The target is the bacterial ECF RNA polymerase sigma factor SigW.

Target sequence: MEDEYNKLVHLAKNGDQEAFIRLADSCKERVAKIAFYVLGNRDEAEDVAQEAFLRAFVGIRGLKDGVPFDLWVSKISRNLSIDRLRKRRPQADPVEEWSKENEPETILDIREAIMELPALFRLPLTMLYFDDMPTDAIARILGVPQGTVKSRIHKAKEMIKRRLGGQF

Starting binder sequence: HMTVEEIVEYLKENFSPKYSEFFEYLAEKGSPAAERILRIIARYDPNDPEDQSLLALLKKIFYEDEIAKQQ

Co-folded model of the target and the binder:
Amino acid sequence: MEDEYNKLVHLAKNGDQEAFIRLADSCKERVAKIAFYVLGNRDEAEDVAQEAFLRAFVGIRGLKDGVPFDLWVSKISRNLSIDRLRKRRPQADPVEEWSKENEPETILDIREAIMELPALFRLPLTMLYFDDMPTDAIARILGVPQGTVKSRIHKAKEMIKRRLGGQF
Amino acid sequence: HMTVEEIVEYLKENFSPKYSEFFEYLAEKGSPAAERILRIIARYDPNDPEDQSLLALLKKIFYEDEIAKQQ
């Protein structure tokens, strides 16, 4: 696996389109999932994933030795997703809206509970649990202190617990 | 229509053994919410990476974090 992987990366860096397609296929689902949990819309997530792979194809010569291709493209997908989310979002305070309006009802699916979270809480939660990203890296990407990341993840889990658990 | 006991046996047979204590904890808890969570997990595909991540998150929220609070 590692030898075949390294051959594919080398070939893709030298312009081999089939090698790049094989690398892309190996992580296509993960790259799209990252975008979906940021954006909450399947069509937008697919567009971002396609853009992420296009940027990866153009920029693969800049992939440093030893950096996994899937992690590198996942970072591109996440950054594109965050940028797209910021451009479409009004300047409302999502924490206040969440606190006032969404707490009373029990929901049947954790996916819905995650998607109902404000982005402030959803992003660090999904980066930790779906991307296996350490909290210091999350803090750097989101531009907040690591303690803020930890408290937002804690709050996100409490919000999910209230939505799914009801009287747990 | 599966009973809670049948759901737990199905889940223990089809998901990683590391989740067996969680499934048993939910069944022992016996609340409507605990049963609802078991029925959510029963719809998961054991081979789907997203469903695996969601199961891990459910275990964290409803089992591991709860046990940590008691310490």

All structures here are computer models, and every binding outcome is a prediction rather than a measurement.

## Design 1: Leu26Ile, Asp51Arg, Leu54Ala

In the starting binder, Leu26 touches target Phe168, Asp51 forms a salt bridge with target Arg111, and Leu54 rests against target Ile110, Arg111 and Phe130. What do these mutations do to binding?

Result: Predicted binding is about unchanged, so the start remains the running best. Ile26 keeps its contact, while Ala54 gives up most of leucine's packing. Arg51 sits near the like-charged target Arg111 but pairs with target Asp109, which may compensate.

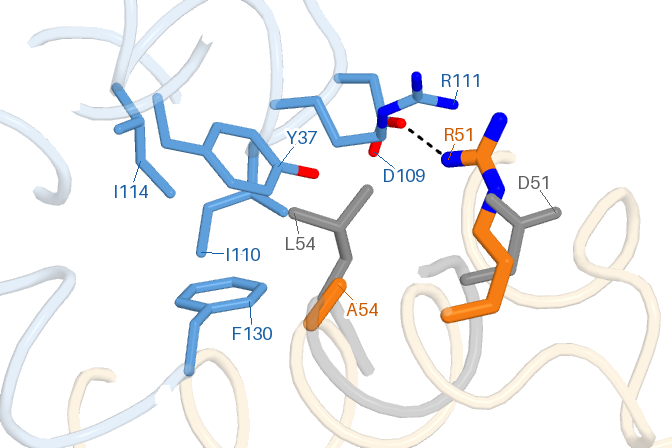
Leu54Ala and Asp51Arg, with old side chains gray, new ones orange, and target residues, including Asp109, Ile110 and Arg111, blue. Only one of the repeated predictions is pictured each time, with dashes for its possible hydrogen bonds; the description keeps to bonds found in a majority of the models.

## Design 2: Leu54Trp

Leu54, on the binder's fourth helix, meets target Ile110, Arg111 and Phe130. Does tryptophan here gain binding?

Result: No, it loses predicted binding and is dropped. Trp54 reaches target Tyr37 and Ile114, but both it and binder Ser53 lose target Phe130, and binder Glu50 loses its salt bridge. In this setting, the ring seems to cost more than it adds.

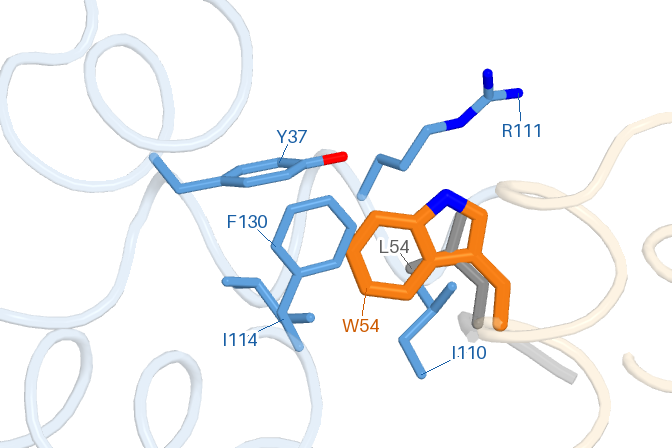
Leu54Trp among target Tyr37, Ile110, Arg111, Ile114 and Phe130.

## Design 3: Glu9Ala

Glu9, on the binder's first helix, has no lasting contact with the target. Is the binder worse after Glu9Ala?

Result: No, it is predicted to bind about the same, probably because alanine also stays clear of the interface.

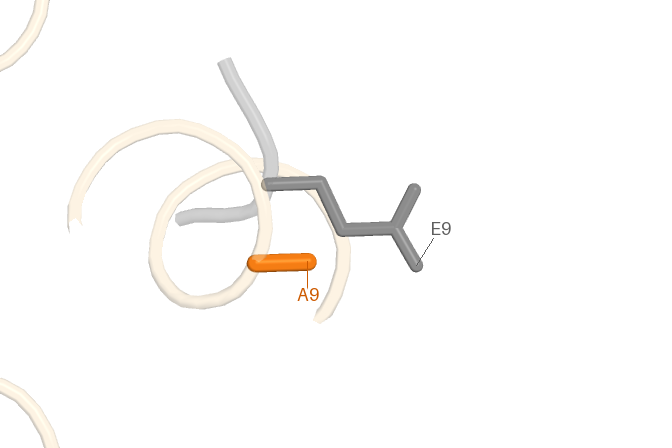
Glu9Ala, with no target residue close enough to show.

## Design 4: Tyr25Phe

Tyr25, on the binder's second helix, leans on target Phe168. What does removing its hydroxyl do?

Result: It leaves predicted binding much as it was. Phe25 keeps the contact, suggesting the hydroxyl is dispensable. The start is still the running best.

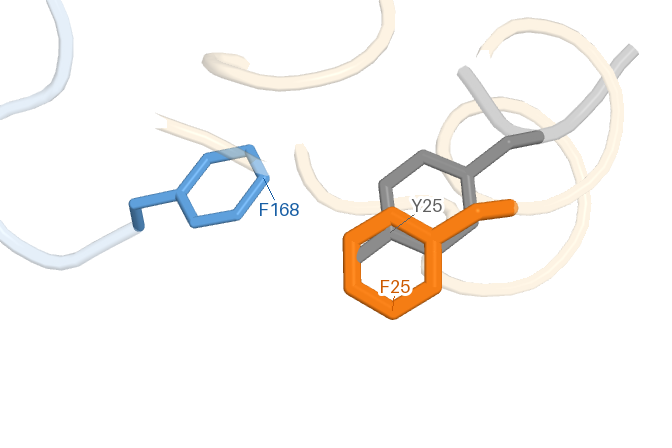
Tyr25Phe beside target Phe168.

## Design 5: Lys29Arg, Ala56Lys, Lys60Ser

Binder Lys29 touches target Phe168, Ala56 has no regular partner, and Lys60 lies against target Tyr129. Is this a gain-of-binding variant?

Result: Yes, it gains predicted binding and becomes the running best, carrying all three mutations forward. Arg29 hydrogen-bonds to the backbone of target Phe168. Lys56 meets target Tyr129 and forms a salt bridge with target Asp132, while Ser60 hydrogen-bonds to target Tyr129 and Lys157. These polar links plausibly help, though no single mutation can take the credit.

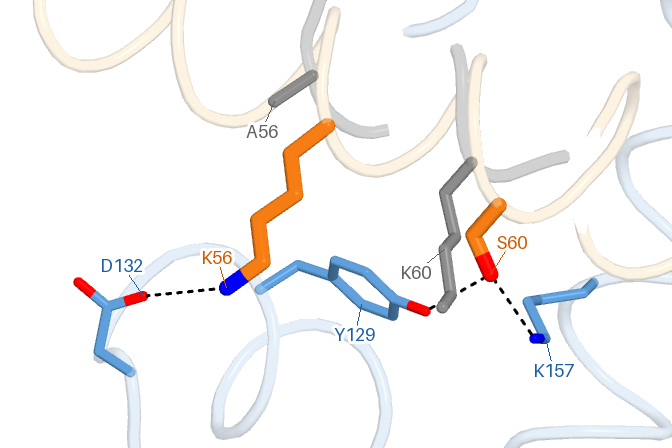
Lys60Ser and Ala56Lys with target Tyr129, Asp132 and Lys157.

## Design 6: Leu26Trp, Leu57Phe, Phe62Ala

Binder Leu26 touches target Phe168. Leu57 nestles among target Ile110, Ile114, Leu125, Tyr129 and Lys157, and Phe62 covers target Lys161, Leu164 and Phe168. Is this design worse than the running best?

Result: Yes, it is predicted to bind far worse. Trp26 and Phe57 keep their partners, but Ala62 loses target Lys161 and Leu164. Lost packing there, crowding from the larger rings, or both could be responsible.

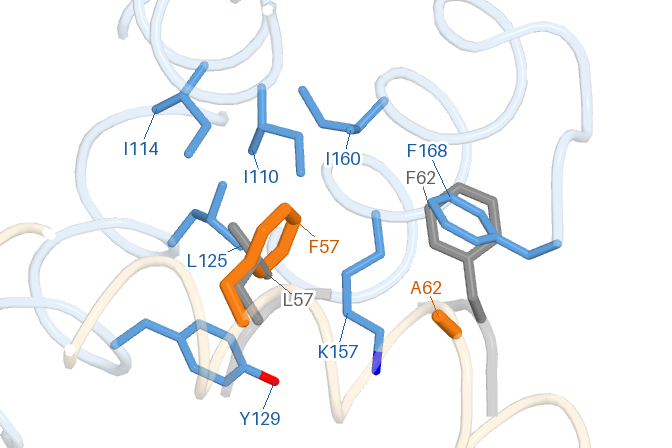
Leu57Phe and Phe62Ala with target residues including Ile110, Leu125, Ile160 and Phe168.

## Design 7: Arg29Lys, Ala34Ser, Leu54Lys

Binder Arg29 and Ala34 both contact target Phe168, while Leu54 meets target Ile110, Arg111 and Phe130. How do these mutations affect binding?

Result: Predicted binding stays about level. The backbone hydrogen bond from position 29 goes, as does binder Asp51's salt bridge, while Ser34 keeps its contact. Lys54 pairs with target Asp109 and still lies along target Ile110 and Phe130, perhaps balancing the losses.

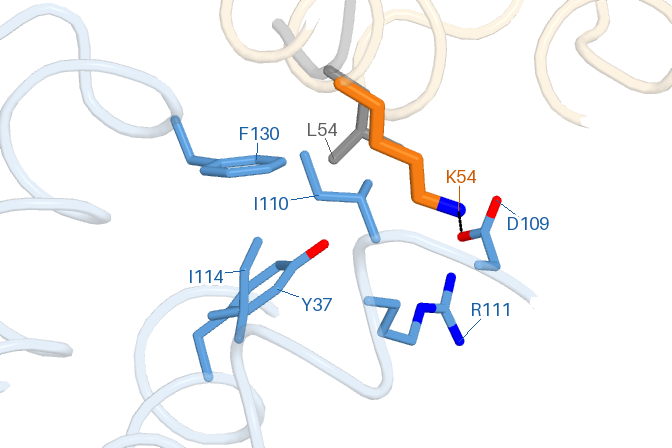
Leu54Lys near target Asp109, Ile110, Arg111 and Phe130.

## Design 8: Arg36Gln, Asp51Tyr, Lys56Ile

Binder Arg36 only grazes the target, while Asp51 and Lys56 form salt bridges with target Arg111 and Asp132, respectively. Does removing these charges gain binding?

Result: No, the predicted effect is neutral. Both bridges disappear, but Tyr51 meets target Ile107, Ile56 stays against target Tyr129, and Gln36 remains peripheral. The bridges appear replaceable.

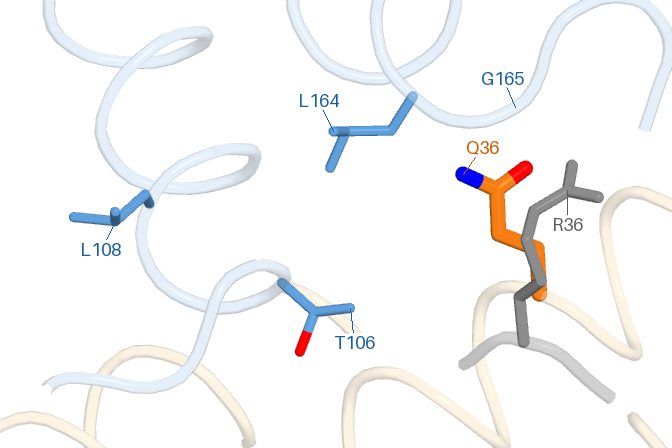
Arg36Gln near target Thr106, Leu108, Leu164 and Gly165.

## Design 9: Leu57Phe, Phe62Tyr, Asp65Ala

On the binder's fourth helix, Leu57 fills the patch around target Leu125, Phe62 covers target Lys161, Leu164 and Phe168, and Asp65 pairs with target Lys157. Is the binder worse after these mutations?

Result: Yes, predicted binding is far worse. Both new rings keep most of the old partners, but Ala65 loses the salt bridge, and binder Glu66 loses its own to target Lys161. Weaker charge pairing or a poor fit of the larger side chains may explain the drop.

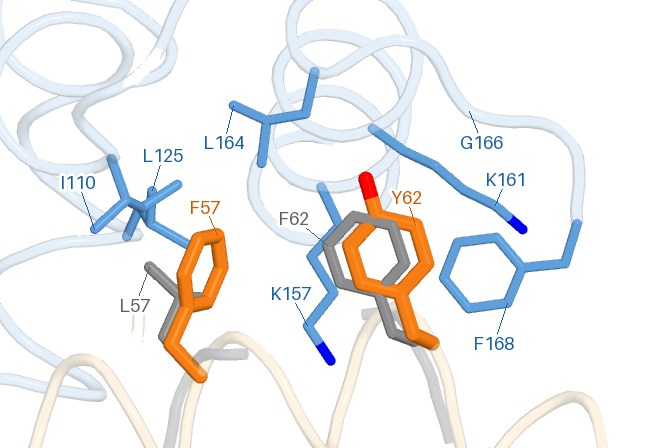
Leu57Phe and Phe62Tyr with target residues including Leu125, Lys161, Leu164 and Phe168.

## Design 10: Ser53Gly

Binder Ser53 hydrogen-bonds to the backbone of target Tyr129 and touches target Phe130. What does glycine do here?

Result: It leaves predicted binding essentially unchanged. Gly53 only brushes those residues, so serine's contacts seem to contribute little.

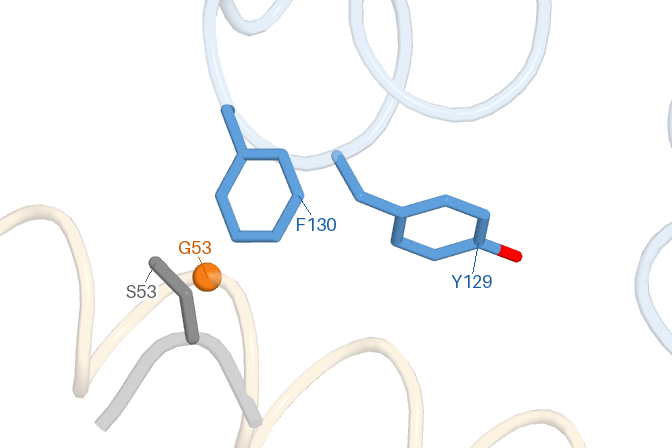
Ser53Gly beside target Tyr129 and Phe130.

## Design 11: Ile61Ser

Binder Ile61 sits against target Lys157, Ile160 and Lys161. Is Ile61Ser a gain-of-binding variant?

Result: No, it suffers a large predicted loss. Ser61 makes a backbone hydrogen bond to target Lys161, but the packing is gone, along with binder Glu66's salt bridge. Lysines have long hydrocarbon stems, so this site probably suits a nonpolar side chain despite its charges.

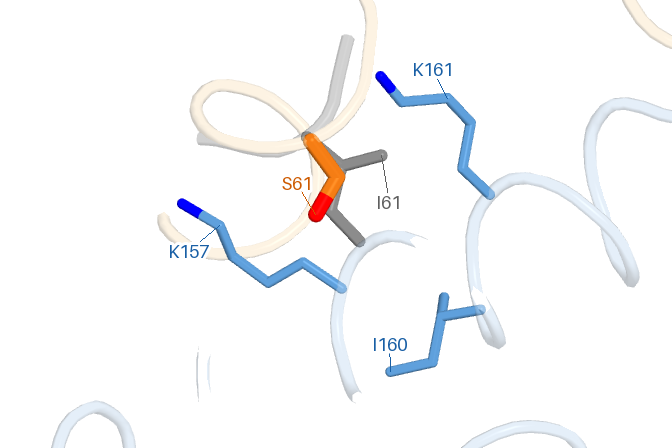
Ile61Ser with target Lys157, Ile160 and Lys161.

## Design 12: Ser31Asn, Ser60Asp, Ile61Gln

Ser31 lies in a binder loop with no regular target partner. Ser60 hydrogen-bonds to target Tyr129 and Lys157, and Ile61 covers the patch around target Ile160. Is this design worse than the running best?

Result: Yes, it is predicted to bind far worse. The binder cannot be placed reliably, so its new contacts are unknown. A polar residue at position 61 is a likely contributor, given Ile61Ser.

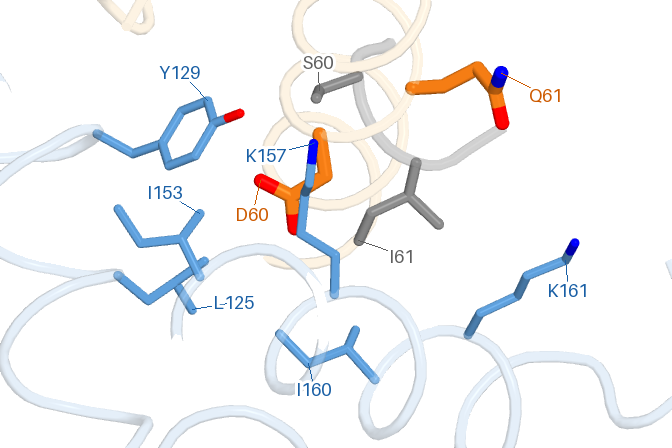
Ile61Gln and Ser60Asp, laid onto the earlier design's pose, near target Tyr129, Lys157, Ile160 and Lys161.

## Design 13: Ile40Leu, Tyr44Met, Glu50Thr

Binder Ile40 and Tyr44 skim target Leu108 and Ile110, respectively, while Glu50 forms salt bridges with target Lys33 and Arg111. What do these mutations do to binding?

Result: Predicted binding hardly moves. Met44 stays marginal, Thr50 meets target Tyr37, and Leu40 settles against target Asp109 and Ile110. New packing may offset the lost bridges.

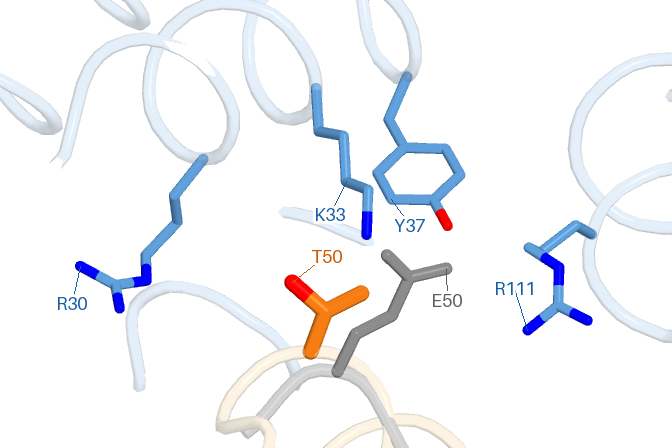
Glu50Thr with target Arg30, Lys33, Tyr37 and Arg111.

## Design 14: Arg29Lys, Tyr44Leu, Lys56Ala

Binder Arg29 hydrogen-bonds to target Phe168, Tyr44 grazes target Ile110, and Lys56 contacts target Tyr129 and Asp132. Does this combination gain binding?

Result: No, the predicted effect is neutral. Lys29 loses the hydrogen bond, Leu44 the light contact and Ala56 the salt bridge. Two of Design 5's mutations are undone here, which hints that Ser60 matters most, although Tyr44Leu clouds the comparison.

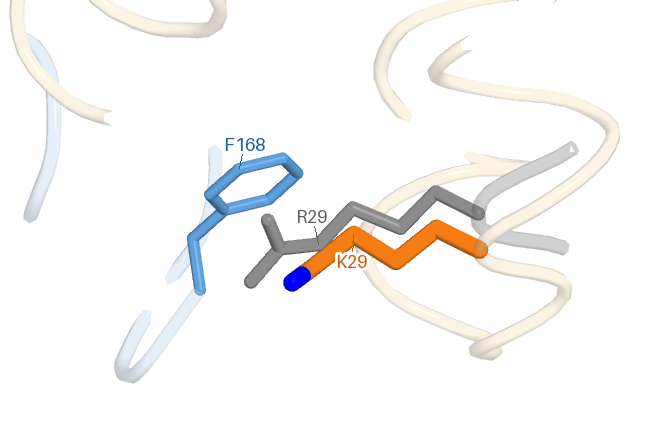
Arg29Lys beside target Phe168.

## Design 15: Leu57Gly

Binder Leu57 contacts target Ile110, Ile114, Leu125, Tyr129 and Lys157. Is the binder worse without this side chain?

Result: Yes, predicted binding is far worse, and no trustworthy bound arrangement emerges. Glycine probably leaves a hydrophobic patch uncovered and may also loosen the helix.

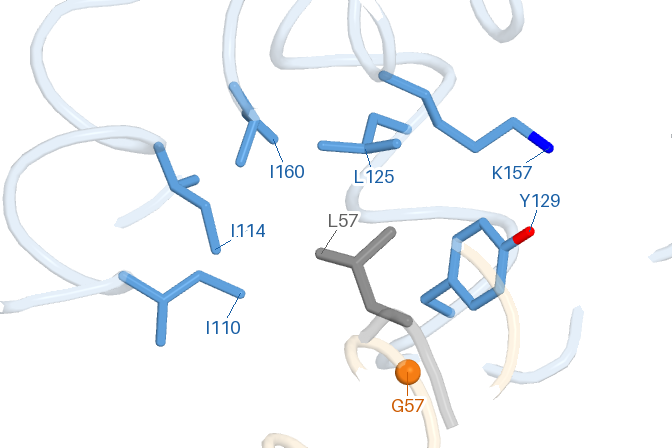
Leu57Gly, laid onto the earlier design's pose, near target Ile110, Ile114, Leu125 and Tyr129.

## Design 16: Leu54Trp

In Design 5, still the running best, Leu54 touches target Ile110, Arg111 and Phe130. What does tryptophan do in this background?

Result: It enhances predicted binding and is kept. Trp54 holds leucine's partners, adds target Tyr37 and Ile114, and hydrogen-bonds to that tyrosine, though binder Lys56 loses its salt bridge. Unlike in Design 2, target Phe130 stays covered and binder Glu50 still pairs with target Arg111. Design 5's mutations may let the helix sit in a way that accommodates the ring.

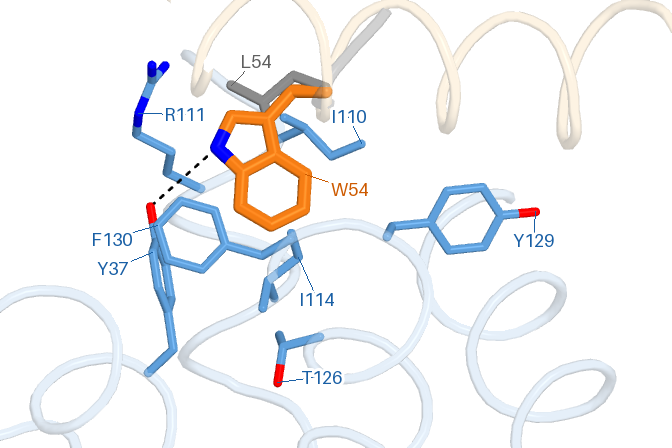
Leu54Trp among target residues including Tyr37, Ile110, Ile114 and Phe130.

## What SigW wants from a binder

The best design overall is Design 16, which carries Lys29Arg, Leu54Trp, Ala56Lys and Lys60Ser and is predicted to bind far better than the start.

Final sequence: HMTVEEIVEYLKENFSPKYSEFFEYLAERGSPAAERILRIIARYDPNDPEDQSWLKLLKSIFYEDEIAKQQ

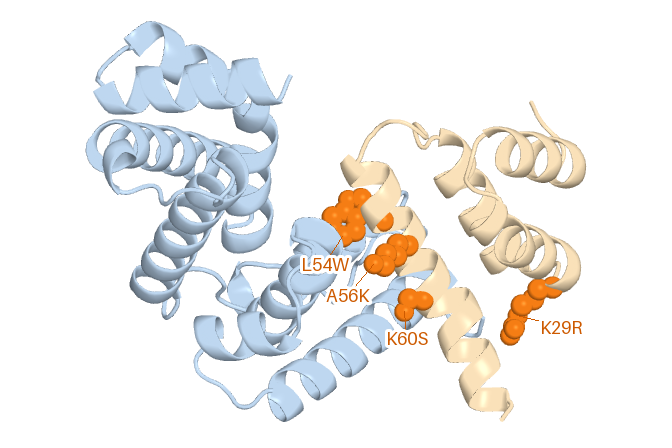
The final complex, with the target pale blue, the binder pale orange and side chains that differ from the start as orange spheres.

The predictions favor a nonpolar face on the binder's fourth helix. The clearest anchors are Leu57, against target Ile110, Leu125 and Tyr129, and Ile61, against target Ile160 and the nearby lysines. Binder Phe62 extends that face to target Leu164 and Phe168, though it is never mutated alone. Position 54 is more permissive, and tryptophan helps there only in the background carrying Design 5's mutations.

Around this core, the models favor a small hydrogen-bonding residue at binder position 60 and possibly acidic residues at 65 and 66, facing target Lys157 and Lys161. The salt bridges from binder positions 50, 51 and 56 look exchangeable.

The predictions argue against glycine at 57 and polar residues at 61. Phenylalanine at 57 combined with a change at 62 also calls for caution, since both designs containing that pairing fare far worse.